The target is the mandibular organ-inhibiting hormone of the spider crab Libinia emarginata. The site considered here is a largely helical surface, with adjoining loops, where charged side chains lie among aromatic and aliphatic ones. The binder is an antibody Fv, numbered sequentially along each chain rather than by an antibody convention. All structures and binding effects described here are computed predictions, not laboratory measurements.

Target sequence: QIFDPSCKGLYDRGLFSDLEHVCKDCYNLYRNPQVTSACRVNCYSNRVFRQCMEDLLLMEDFDKYARAIQTV

Starting design: VH: QVQLQQSGPRLVRPSQTLSLTCAISGDSVPFSVIYWSWIRQSPSRGLEWLGRTIYKNGWKNDYAVSVKSRITVNPDTSRNQFTLQLNSVTPEDTALYYCARKETNILAPDVSGFDYWGQGTLVTVSS VL: QSALTQPASVSGSPGQSITISCTGTSSDVGLFDFVNWYQQHPDKAPKVLLYEVSERPSGVSSRFSGSKSGNTASLTISGLQAEDQADYHCSSLNSKSAIVFGGGTKLTVL

Predicted starting complex, target first:
């Protein structure tokens, strides 16, 4: 589960760790395994990841996560 | 069916605090899962999102950077309403103010947008 | 500001199709499908018309459709009717505000 086949860009452990922390924190908020798996779909470029960012109050860091998604 | 009813003064002097209230009625939902928001509209700026509140493991607020130092949005669950406070107003804050709601449903959103709006309150900031 | 860019006005005749554009950046329009469209008649609050670029709420006519190419989202109104005369606003997300709006487009039906 280190690699998502939909991620076609640069492999960067730091960026993947950042993106994974969003999905893991979102799991802790919703306590639903389906949220975590949906959060990862399409290399984190999906509506669940975005909603997780809003719900975790991470919108001030939105550009950071958007750049990470575009890189990996 | 949800209704948002606004109240508050229509004239505010410069340097004072603008305060508006949005009362929620009808088939009201719990405060959780819903972002309760303030949006304003003026000819020079168009629609401008100001801020919001939501209950997720405690009340959480999020404000536009342009007003963050002056704005507070407060929920009042006992009265089923939420309020806007905007401090130190200037004539540039003259606008039509709306409250609006945005539902969140992370796995299956019904509508992803502001689906209910208050009637609007035109606030003039003038001496 | 990082406002989304819309044309100030558009006009069309009944029965025609028109398109309103909403241009932003890769982070607010291109990467995610978070563009919403709102219709606003005079003296009324906006009403959500489309969400997530192309999704239509229940009760919204199929004459309204949406699409996105690169950093530009588009609202298309087919079979233009007099009641479509209104202001149209796009919105999306960015790091400065959780929600940002375009400048709005006034549609005139001739």
């Amino acid at each position: 589960q280190i690699f998502d086949p939909s991620c076609k860009g640069l492999y960067d452990r730091g960026l993947f760790s950042d993106l994974e922390h969003v999905c893991k924190d979102c799991y802790n908020l919703y306590r639903n395994p389906q949220v975590t798996s949906a959060c990862r779909v399409n290399c984190y470029s999906n509506r669940v990841f975005r909603q997780c960012m809003e719900d975790l109050l991470l919108m001030e860091d939105f550009d950071k996560y958007a750049r990470a998604i575009q890189t990996v | 069916q949800v209704q948002l009813q606004q109240s508050g003064p229509r004239l505010v002097r410069p340097s004072q605090t603008l305060s508006l209230t949005c009362a929620i009625s009808g088939d009201s939902v719990p405060f959780s899962v819903i972002y309760w928001s303030w949006i304003r509209q003026s000819p020079s700026r168009g629609l401008e999102w100001l801020g919001r509140t939501i209950y997720k493991n405690g009340w959480k607020n999020d404000y536009a950077v342009s007003v963050k130092s002056r704005i507070t949005v407060n929920p009042d669950t006992s009265r089923n309403q939420f309020t806007l406070q905007l401090n130190s107003v200037t004539p540039e804050d003259t606008a039509l103010y709306y409250c609006a709601r945005k539902e969140t449903n992370i796995l299956a959103p019904d509508v992803s947008g502001f689906d209910y709006w208050g009637q609007g309150t035109l606030v003039t900031v003038s001496s | 500001q990082s406002a989304l860019t819309q044309p100030a006005s558009v006009s069309g005749s009944p029965g025609q199709s028109i398109t309103i554009s909403c241009t932003g950046t890769s982070s607010d329009v291109g990467l995610f499908d978070f563009v919403n469209w709102y219709q606003q008649h005079p003296d009324k609050a906006p009403k959500v018309l489309l969400y997530e670029v192309s999704e239509r709420p229940s009760g919204v006519s199929s004459r309204f459709s949406g699409s996105k190419s690169g950093n530009t989202a588009s609202l298309t109104i087919s079979g233009l009717q007099a009641e479509d005369q209104a202001d149209y606003h796009c919105s999306s997300l960015n790091s400065k505000s959780a929600i940002v709006f375009g400048g709005g487009t006034k549609l005139t039906v001739l």

In the starting model, the heavy-chain CDR-H3 loop rests on target Tyr30, Gln34, Val35, Val48 and Gln51, while light-chain CDR-L1 covers target Phe62, Ala66 and Ile69. Target Arg47 and Glu54 form salt bridges with the antibody. Each mutant is made from and compared with the reference, the best design so far, which is initially the starting design.

## Mutant 1: two heavy-chain loops

With heavy-chain Tyr35Asn, Lys56Val, Ile106Tyr and Leu107Val, the complex is predicted to be far less tight than the reference, and the mutations are dropped.

In the reference, heavy-chain Tyr35 and Lys56 hydrogen-bond to target Asp55 and Tyr30, respectively. Heavy-chain Ile106 nestles among target Tyr30, Val35, Val48 and Gln51, and its neighbour Leu107 lies against target Gln34 and Val35. The mutant cannot be placed reliably. Shortened polar groups and reshaped hydrophobic contacts could both be costly, but their effects cannot be separated.

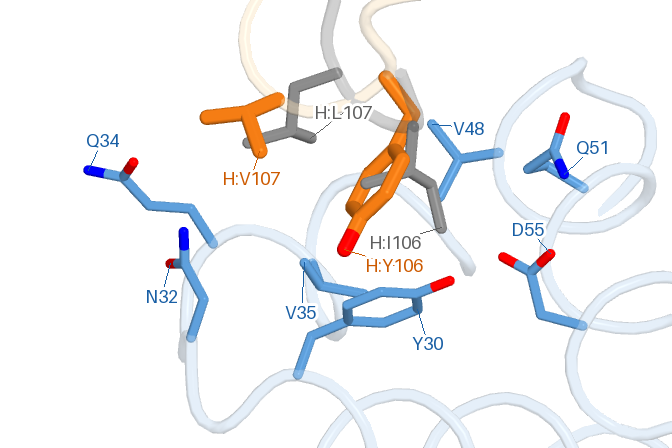
Heavy-chain Ile106Tyr and Leu107Val near target Tyr30, Gln34, Val35 and Val48, with old side chains gray, new ones orange and target residues blue. In every panel, a dashed line is a polar contact in that particular model; the text goes by what most predictions agree on, which may be fewer bonds.

## Mutant 2: light-chain position 95

For light-chain Ser95Val, predicted affinity is probably diminished, and the reference stands.

The serine hydrogen-bonds to target Asp63. Valine has no hydroxyl and is bulkier close to the backbone, either of which might matter, although the mutant's own contacts are uncertain.

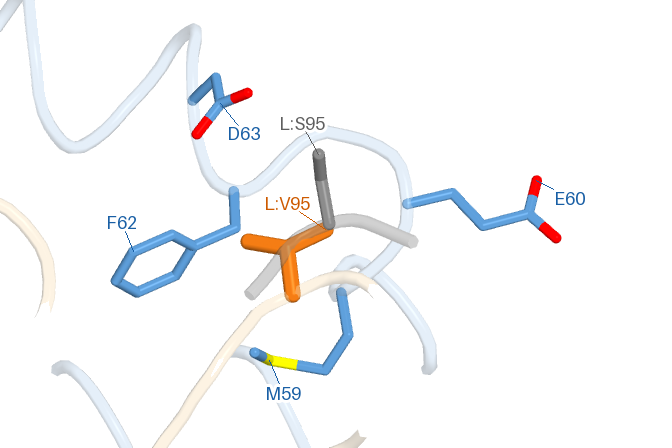
Light-chain Ser95Val with target Met59, Glu60, Phe62 and Asp63.

## Mutant 3: CDR-H3 and CDR-L3

Once heavy-chain Ile106Val and Pro109Lys and light-chain Asn94Ser and Ser95Val are introduced, the modelled interaction weakens. None is kept.

No dependable structure emerges, so only the old contacts offer clues. Valine shortens heavy-chain Ile106 where it meets a hydrophobic patch, and lysine brings a positive charge where the proline touches target Arg47. Light-chain Asn94 only grazes target Met59, while the neighbouring mutation repeats a probable liability.

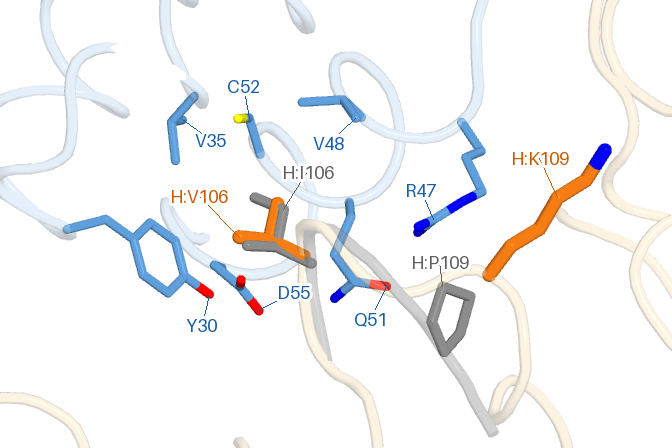
Heavy-chain Ile106Val and Pro109Lys with target Tyr30, Val35, Arg47, Val48 and Gln51.

## Mutant 4: heavy-chain position 104

Set against the reference, heavy-chain Thr104Asp is predicted to bind far more tightly. It becomes the new reference.

Threonine rests against target Gln51, whereas aspartate hardly reaches it, so direct contacts do not explain the gain. An effect on the shape or electrostatics of CDR-H3 is possible.

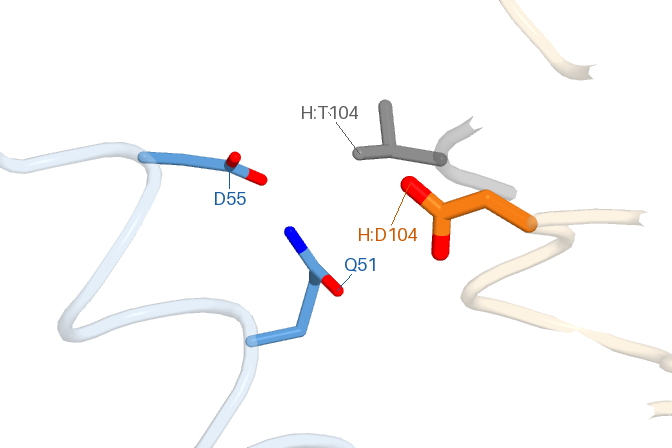
Heavy-chain Thr104Asp with target Gln51 and Asp55.

## Mutant 5: charges in both chains

The complex carrying heavy-chain Ile54Arg and Ser112Asp and light-chain Glu52Trp and Ser97Lys is predicted to be tighter than the reference. All four mutations are carried forward.

Heavy-chain Arg54 forms a salt bridge with target Glu54, where isoleucine makes no lasting contact. Light-chain Lys97 trades the serine's hydrogen bond to that glutamate for packing against it and target Met59. Light-chain Trp52 keeps contact with target Arg47 but gives up the salt bridge, and heavy-chain position 112 has no steady partner before or after. Light-chain Phe32 also leaves target Ser45 and gains Met53. More positive charge around target Glu54 is a plausible benefit, though this mutant isolates no single cause.

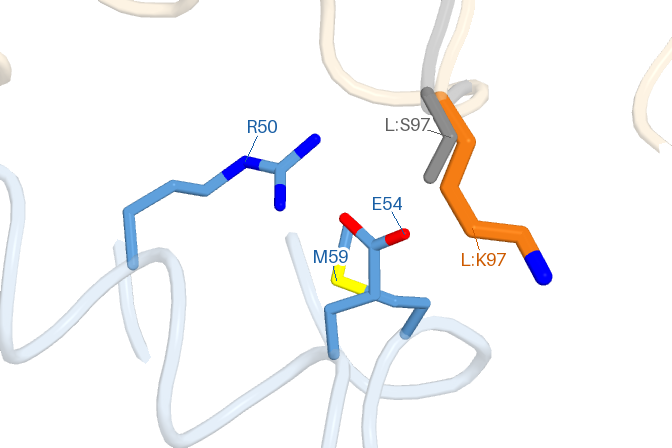
Light-chain Ser97Lys with target Arg50, Glu54 and Met59.

## Mutant 6: light-chain position 95 in a new setting

With light-chain Ser95Val in this reference, computed affinity is greatly diminished. Serine stays.

Both side chains lie against target Phe62, and the differences appear elsewhere. Heavy-chain Ile106 and Leu107 lose their backbone hydrogen bonds to target Arg47, and light-chain Leu31 leaves target Gln70. New contacts, including hydrogen bonds from heavy-chain Tyr35 to target Gln51 and Asp55, apparently do not compensate. Since the serine no longer bonds to target Asp63 here, a shift caused by valine's branched shape better fits both tests of this mutation.

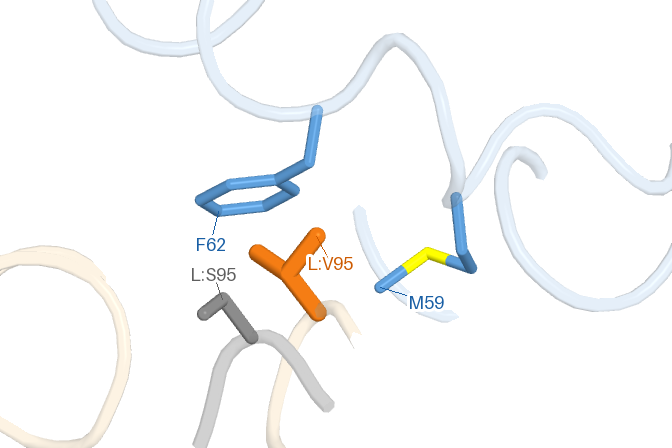
Light-chain Ser95Val with target Met59 and Phe62.

## Mutant 7: light-chain position 32

Once light-chain Phe32Ala is introduced, the predicted interaction weakens sharply, and the reference is unchanged.

The phenylalanine touches target Asn46, Arg50, Met53, Phe62 and Ile69, spanning residues far apart in sequence. The mutant has no reliable pose, but a methyl group is unlikely to fill the space that the ring occupies.

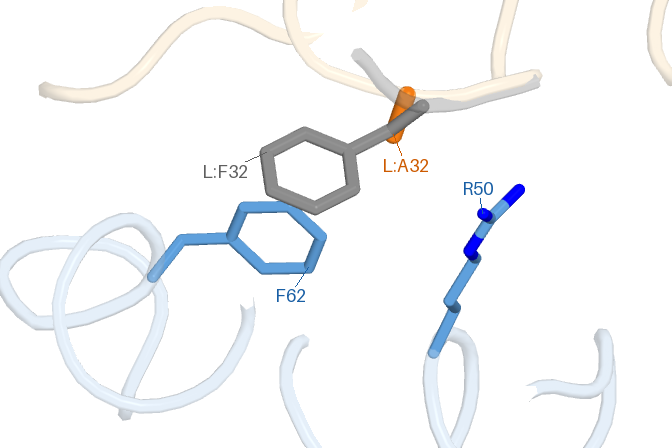
Light-chain Phe32Ala with target Arg50 and Phe62, the old binder laid onto the new pose.

## Mutant 8: four loops

Compared with the reference, the mutant bearing heavy-chain Arg54Ile and Val111Tyr and light-chain Trp52Glu and Ser95Val is expected to bind far more weakly. It is set aside.

The mutations remove the arginine paired with target Glu54 and the tryptophan lying on target Arg47, while heavy-chain Val111 has no stable contact to lose. The new interface is uncertain. Light-chain Ser95Val is damaging enough alone that the other mutations cannot be judged.

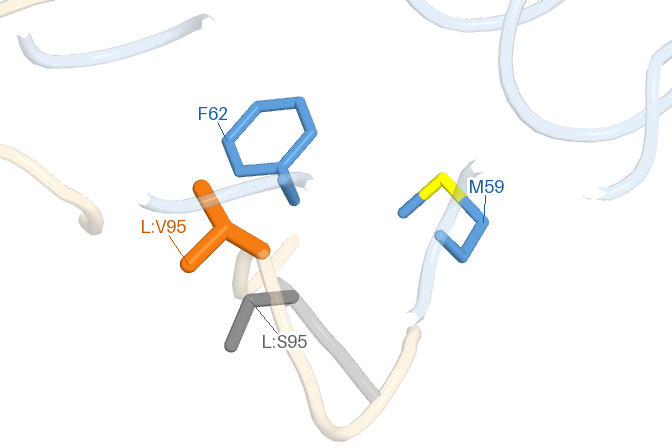
Light-chain Ser95Val beside target Met59 and Phe62.

## Mutant 9: light-chain position 97

The light-chain Lys97Glu mutant is predicted to hold the target less tightly than the reference does, so lysine is retained.

Glutamate still lies against target Glu54 and Met59, but now places one carboxylate near another. Repulsion is the likely cost, even though a similar close approach between heavy-chain Asp62 and target Glu54 disappears.

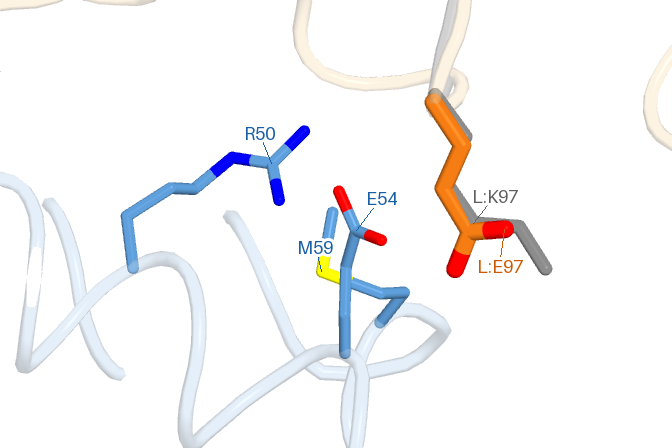
Light-chain Lys97Glu with target Arg50, Glu54 and Met59.

## Mutant 10: CDR-L2 and CDR-L3

For light-chain Trp52Glu, Asn94Arg, Ser95Val and Lys97Ser together, modelled affinity falls far below that of the reference. None is adopted.

Locally, the contacts look reasonable. Light-chain Glu52 regains its salt bridge with target Arg47, light-chain Ser97 hydrogen-bonds to target Glu54, and the new arginine preserves a backbone hydrogen bond to target Arg50. Elsewhere, despite some gains, heavy-chain Leu107 loses its backbone bond to target Arg47, and light-chain Ser27 and Phe32 part from target Phe62 and Asn46, respectively. The valine, still against target Phe62, may again be shifting the interface.

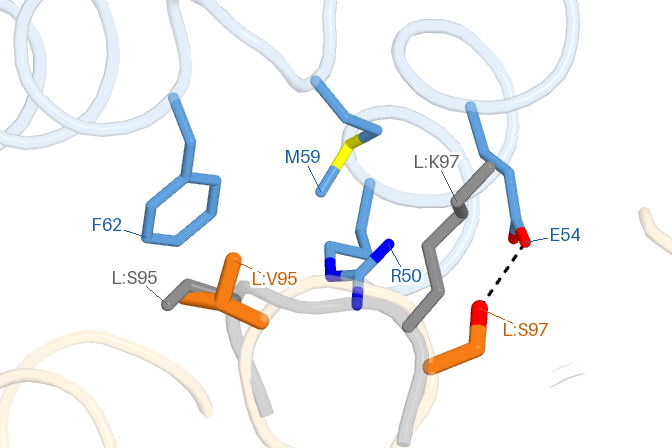
Light-chain Lys97Ser and Ser95Val with target Arg50, Glu54, Met59 and Phe62.

## Mutant 11: CDR-H2, CDR-H3 and CDR-L2

Once heavy-chain Arg54Ile, Trp59Tyr and Pro109Lys and light-chain Trp52Glu are introduced, the interaction persists at about the same predicted strength. The reference stays.

Heavy-chain position 54 loses its salt bridge to target Glu54, and heavy-chain position 59 remains without a steady contact. Unlike the proline in this reference, heavy-chain Lys109 touches target Arg47, bringing like charges together. That arginine, however, gains salt bridges with light-chain Glu52 and heavy-chain Asp112. Gains and losses may cancel, and neither heavy-chain Arg54 nor light-chain Trp52 appears indispensable.

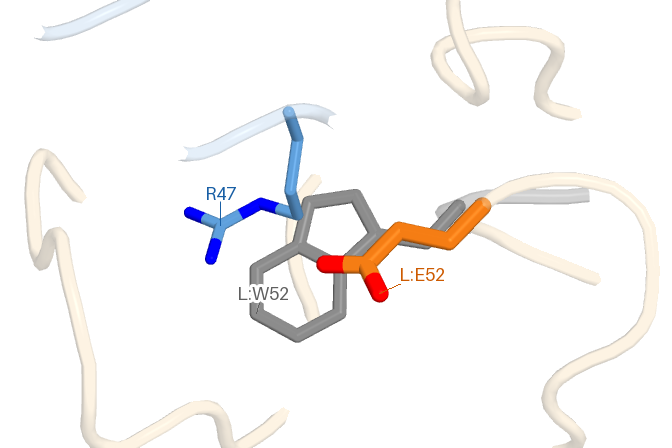
Light-chain Trp52Glu with target Arg47.

## Mutant 12: CDR-L1 and CDR-L2

Against the reference, the mutant with light-chain Leu31Asn, Phe32Gln, Asp33Trp and Trp52Asp is computed to bind far more weakly, and it is discarded.

In the reference, light-chain Leu31 covers target Ala66 and Gln70 and makes a backbone hydrogen bond to target Ser45. Light-chain Asp33 merely brushes target Arg47, on which light-chain Trp52 rests. No trustworthy pose results, but making the leucine and its neighbouring phenylalanine polar plausibly sacrifices hydrophobic packing.

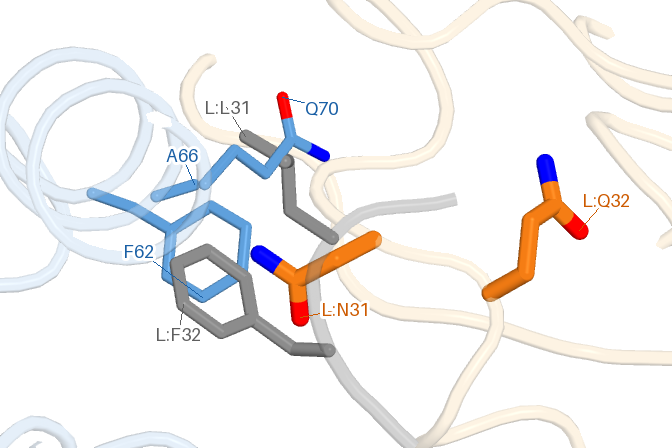
Light-chain Phe32Gln and Leu31Asn with target Phe62, Ala66 and Gln70, the old binder laid onto the new pose.

## Mutant 13: heavy-chain position 107

The heavy-chain Leu107Trp complex is predicted to be much less tight than the reference. Leucine remains.

Leucine fits against target Gln34 and Val35 while its backbone bonds to target Arg47. An indole may be too large to preserve this arrangement, although the mutant's structure is too uncertain to confirm it.

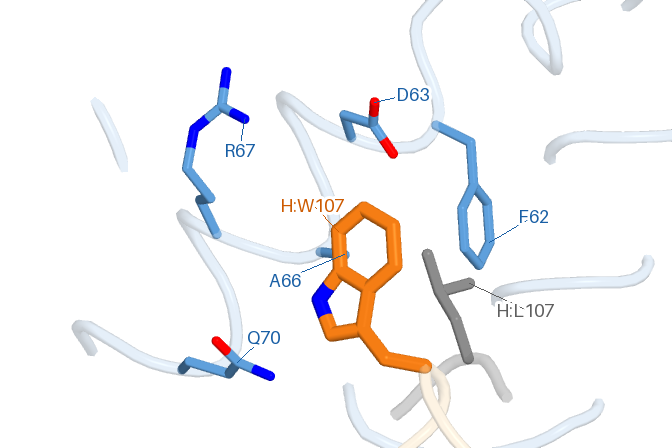
Heavy-chain Leu107Trp with target Phe62, Asp63, Ala66, Arg67 and Gln70, the old binder laid onto the new pose.

## Mutant 14: redistributing aromatic side chains

With heavy-chain Ile106Trp and light-chain Phe32Trp, Trp52Gln and Lys97Ser, predicted affinity is diminished, and the reference holds.

Heavy-chain Trp106 packs against target Arg47 but loses target Val35, and both it and heavy-chain Leu107 lose their backbone bonds to that arginine. Light-chain Trp32 exchanges target Met53 for Phe49, and light-chain Gln52 scarcely meets target Arg47. Light-chain Ser97 hydrogen-bonds to target Arg50 and Glu54, but the glutamate's salt bridge with heavy-chain Arg52 is lost. The larger rings may disturb the fit, though neither is tested alone.

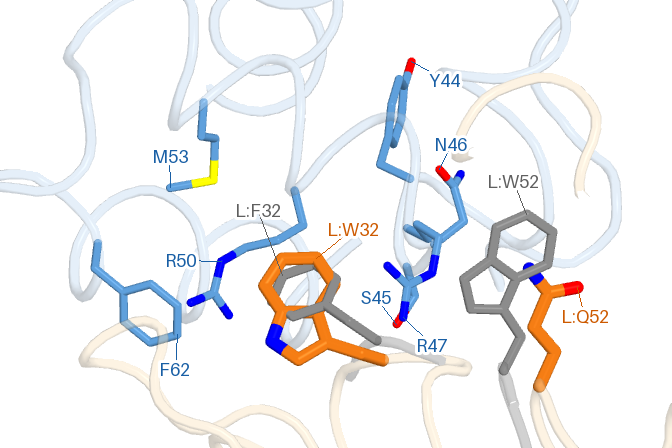
Light-chain Phe32Trp and Trp52Gln with target Asn46, Arg47, Arg50, Met53 and Phe62.

## Mutant 15: heavy-chain position 54

Once heavy-chain Arg54Lys is introduced, the modelled interaction strengthens slightly, and this mutant becomes the reference.

Both side chains form a salt bridge with target Glu54. The charge pairing is conserved, and the contacts do not account for the small preference.

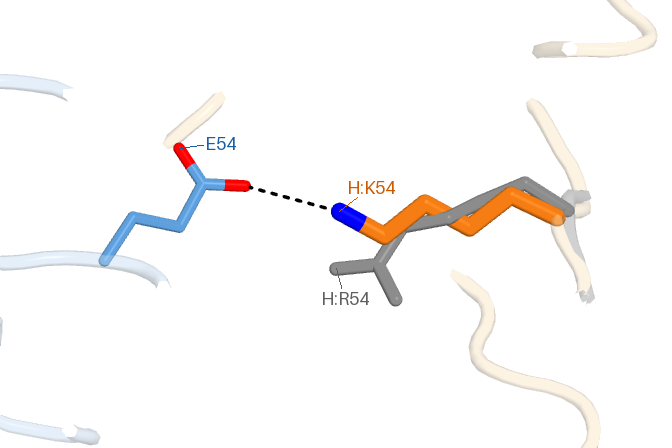
Heavy-chain Arg54Lys with target Glu54.

## The resulting design

Mutant 15 is the best design overall, predicted to bind far more tightly than the start through a confidently modelled interface. It carries heavy-chain Ile54Lys, Thr104Asp and Ser112Asp and light-chain Glu52Trp and Ser97Lys.

Final design: VH: QVQLQQSGPRLVRPSQTLSLTCAISGDSVPFSVIYWSWIRQSPSRGLEWLGRTKYKNGWKNDYAVSVKSRITVNPDTSRNQFTLQLNSVTPEDTALYYCARKEDNILAPDVDGFDYWGQGTLVTVSS VL: QSALTQPASVSGSPGQSITISCTGTSSDVGLFDFVNWYQQHPDKAPKVLLYWVSERPSGVSSRFSGSKSGNTASLTISGLQAEDQADYHCSSLNSKKAIVFGGGTKLTVL

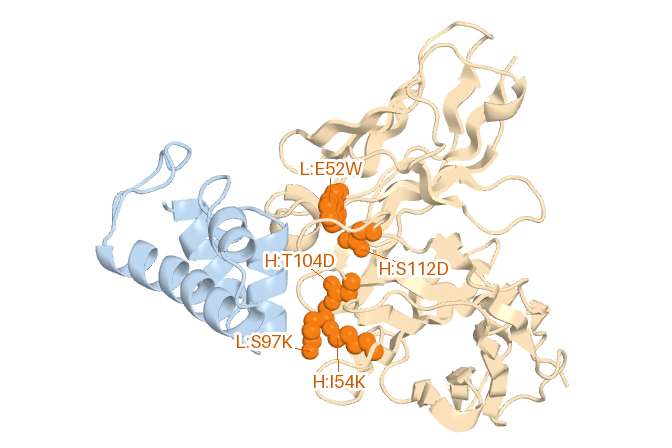
The whole final complex, with the target pale blue, the binder pale orange and side chains that differ from the start as orange spheres.

## What the target wants

The predictions favor well-fitted hydrophobic side chains on two patches. Heavy-chain Ile106 and Leu107 cover the surface around target Val35, with their backbones bonded to target Arg47. Light-chain Leu31 and the aromatic Phe32 together cover target Met53, Phe62, Ala66 and Ile69.

Around target Glu54 they favor positive charge, supplied by heavy-chain Arg52 and Lys54 and light-chain Lys97, while heavy-chain Lys56 pairs with target Asp55. They strongly prefer aspartate to threonine at heavy-chain position 104, despite its scant contact, and a small serine to valine at light-chain position 95. Light-chain position 52 can meet target Arg47 with tryptophan or, in a suitable setting, glutamate.

The changes they most clearly disfavor are removing the ring at light-chain position 32, enlarging heavy-chain Leu107 to tryptophan, placing valine at light-chain position 95, and reversing the charge at light-chain position 97.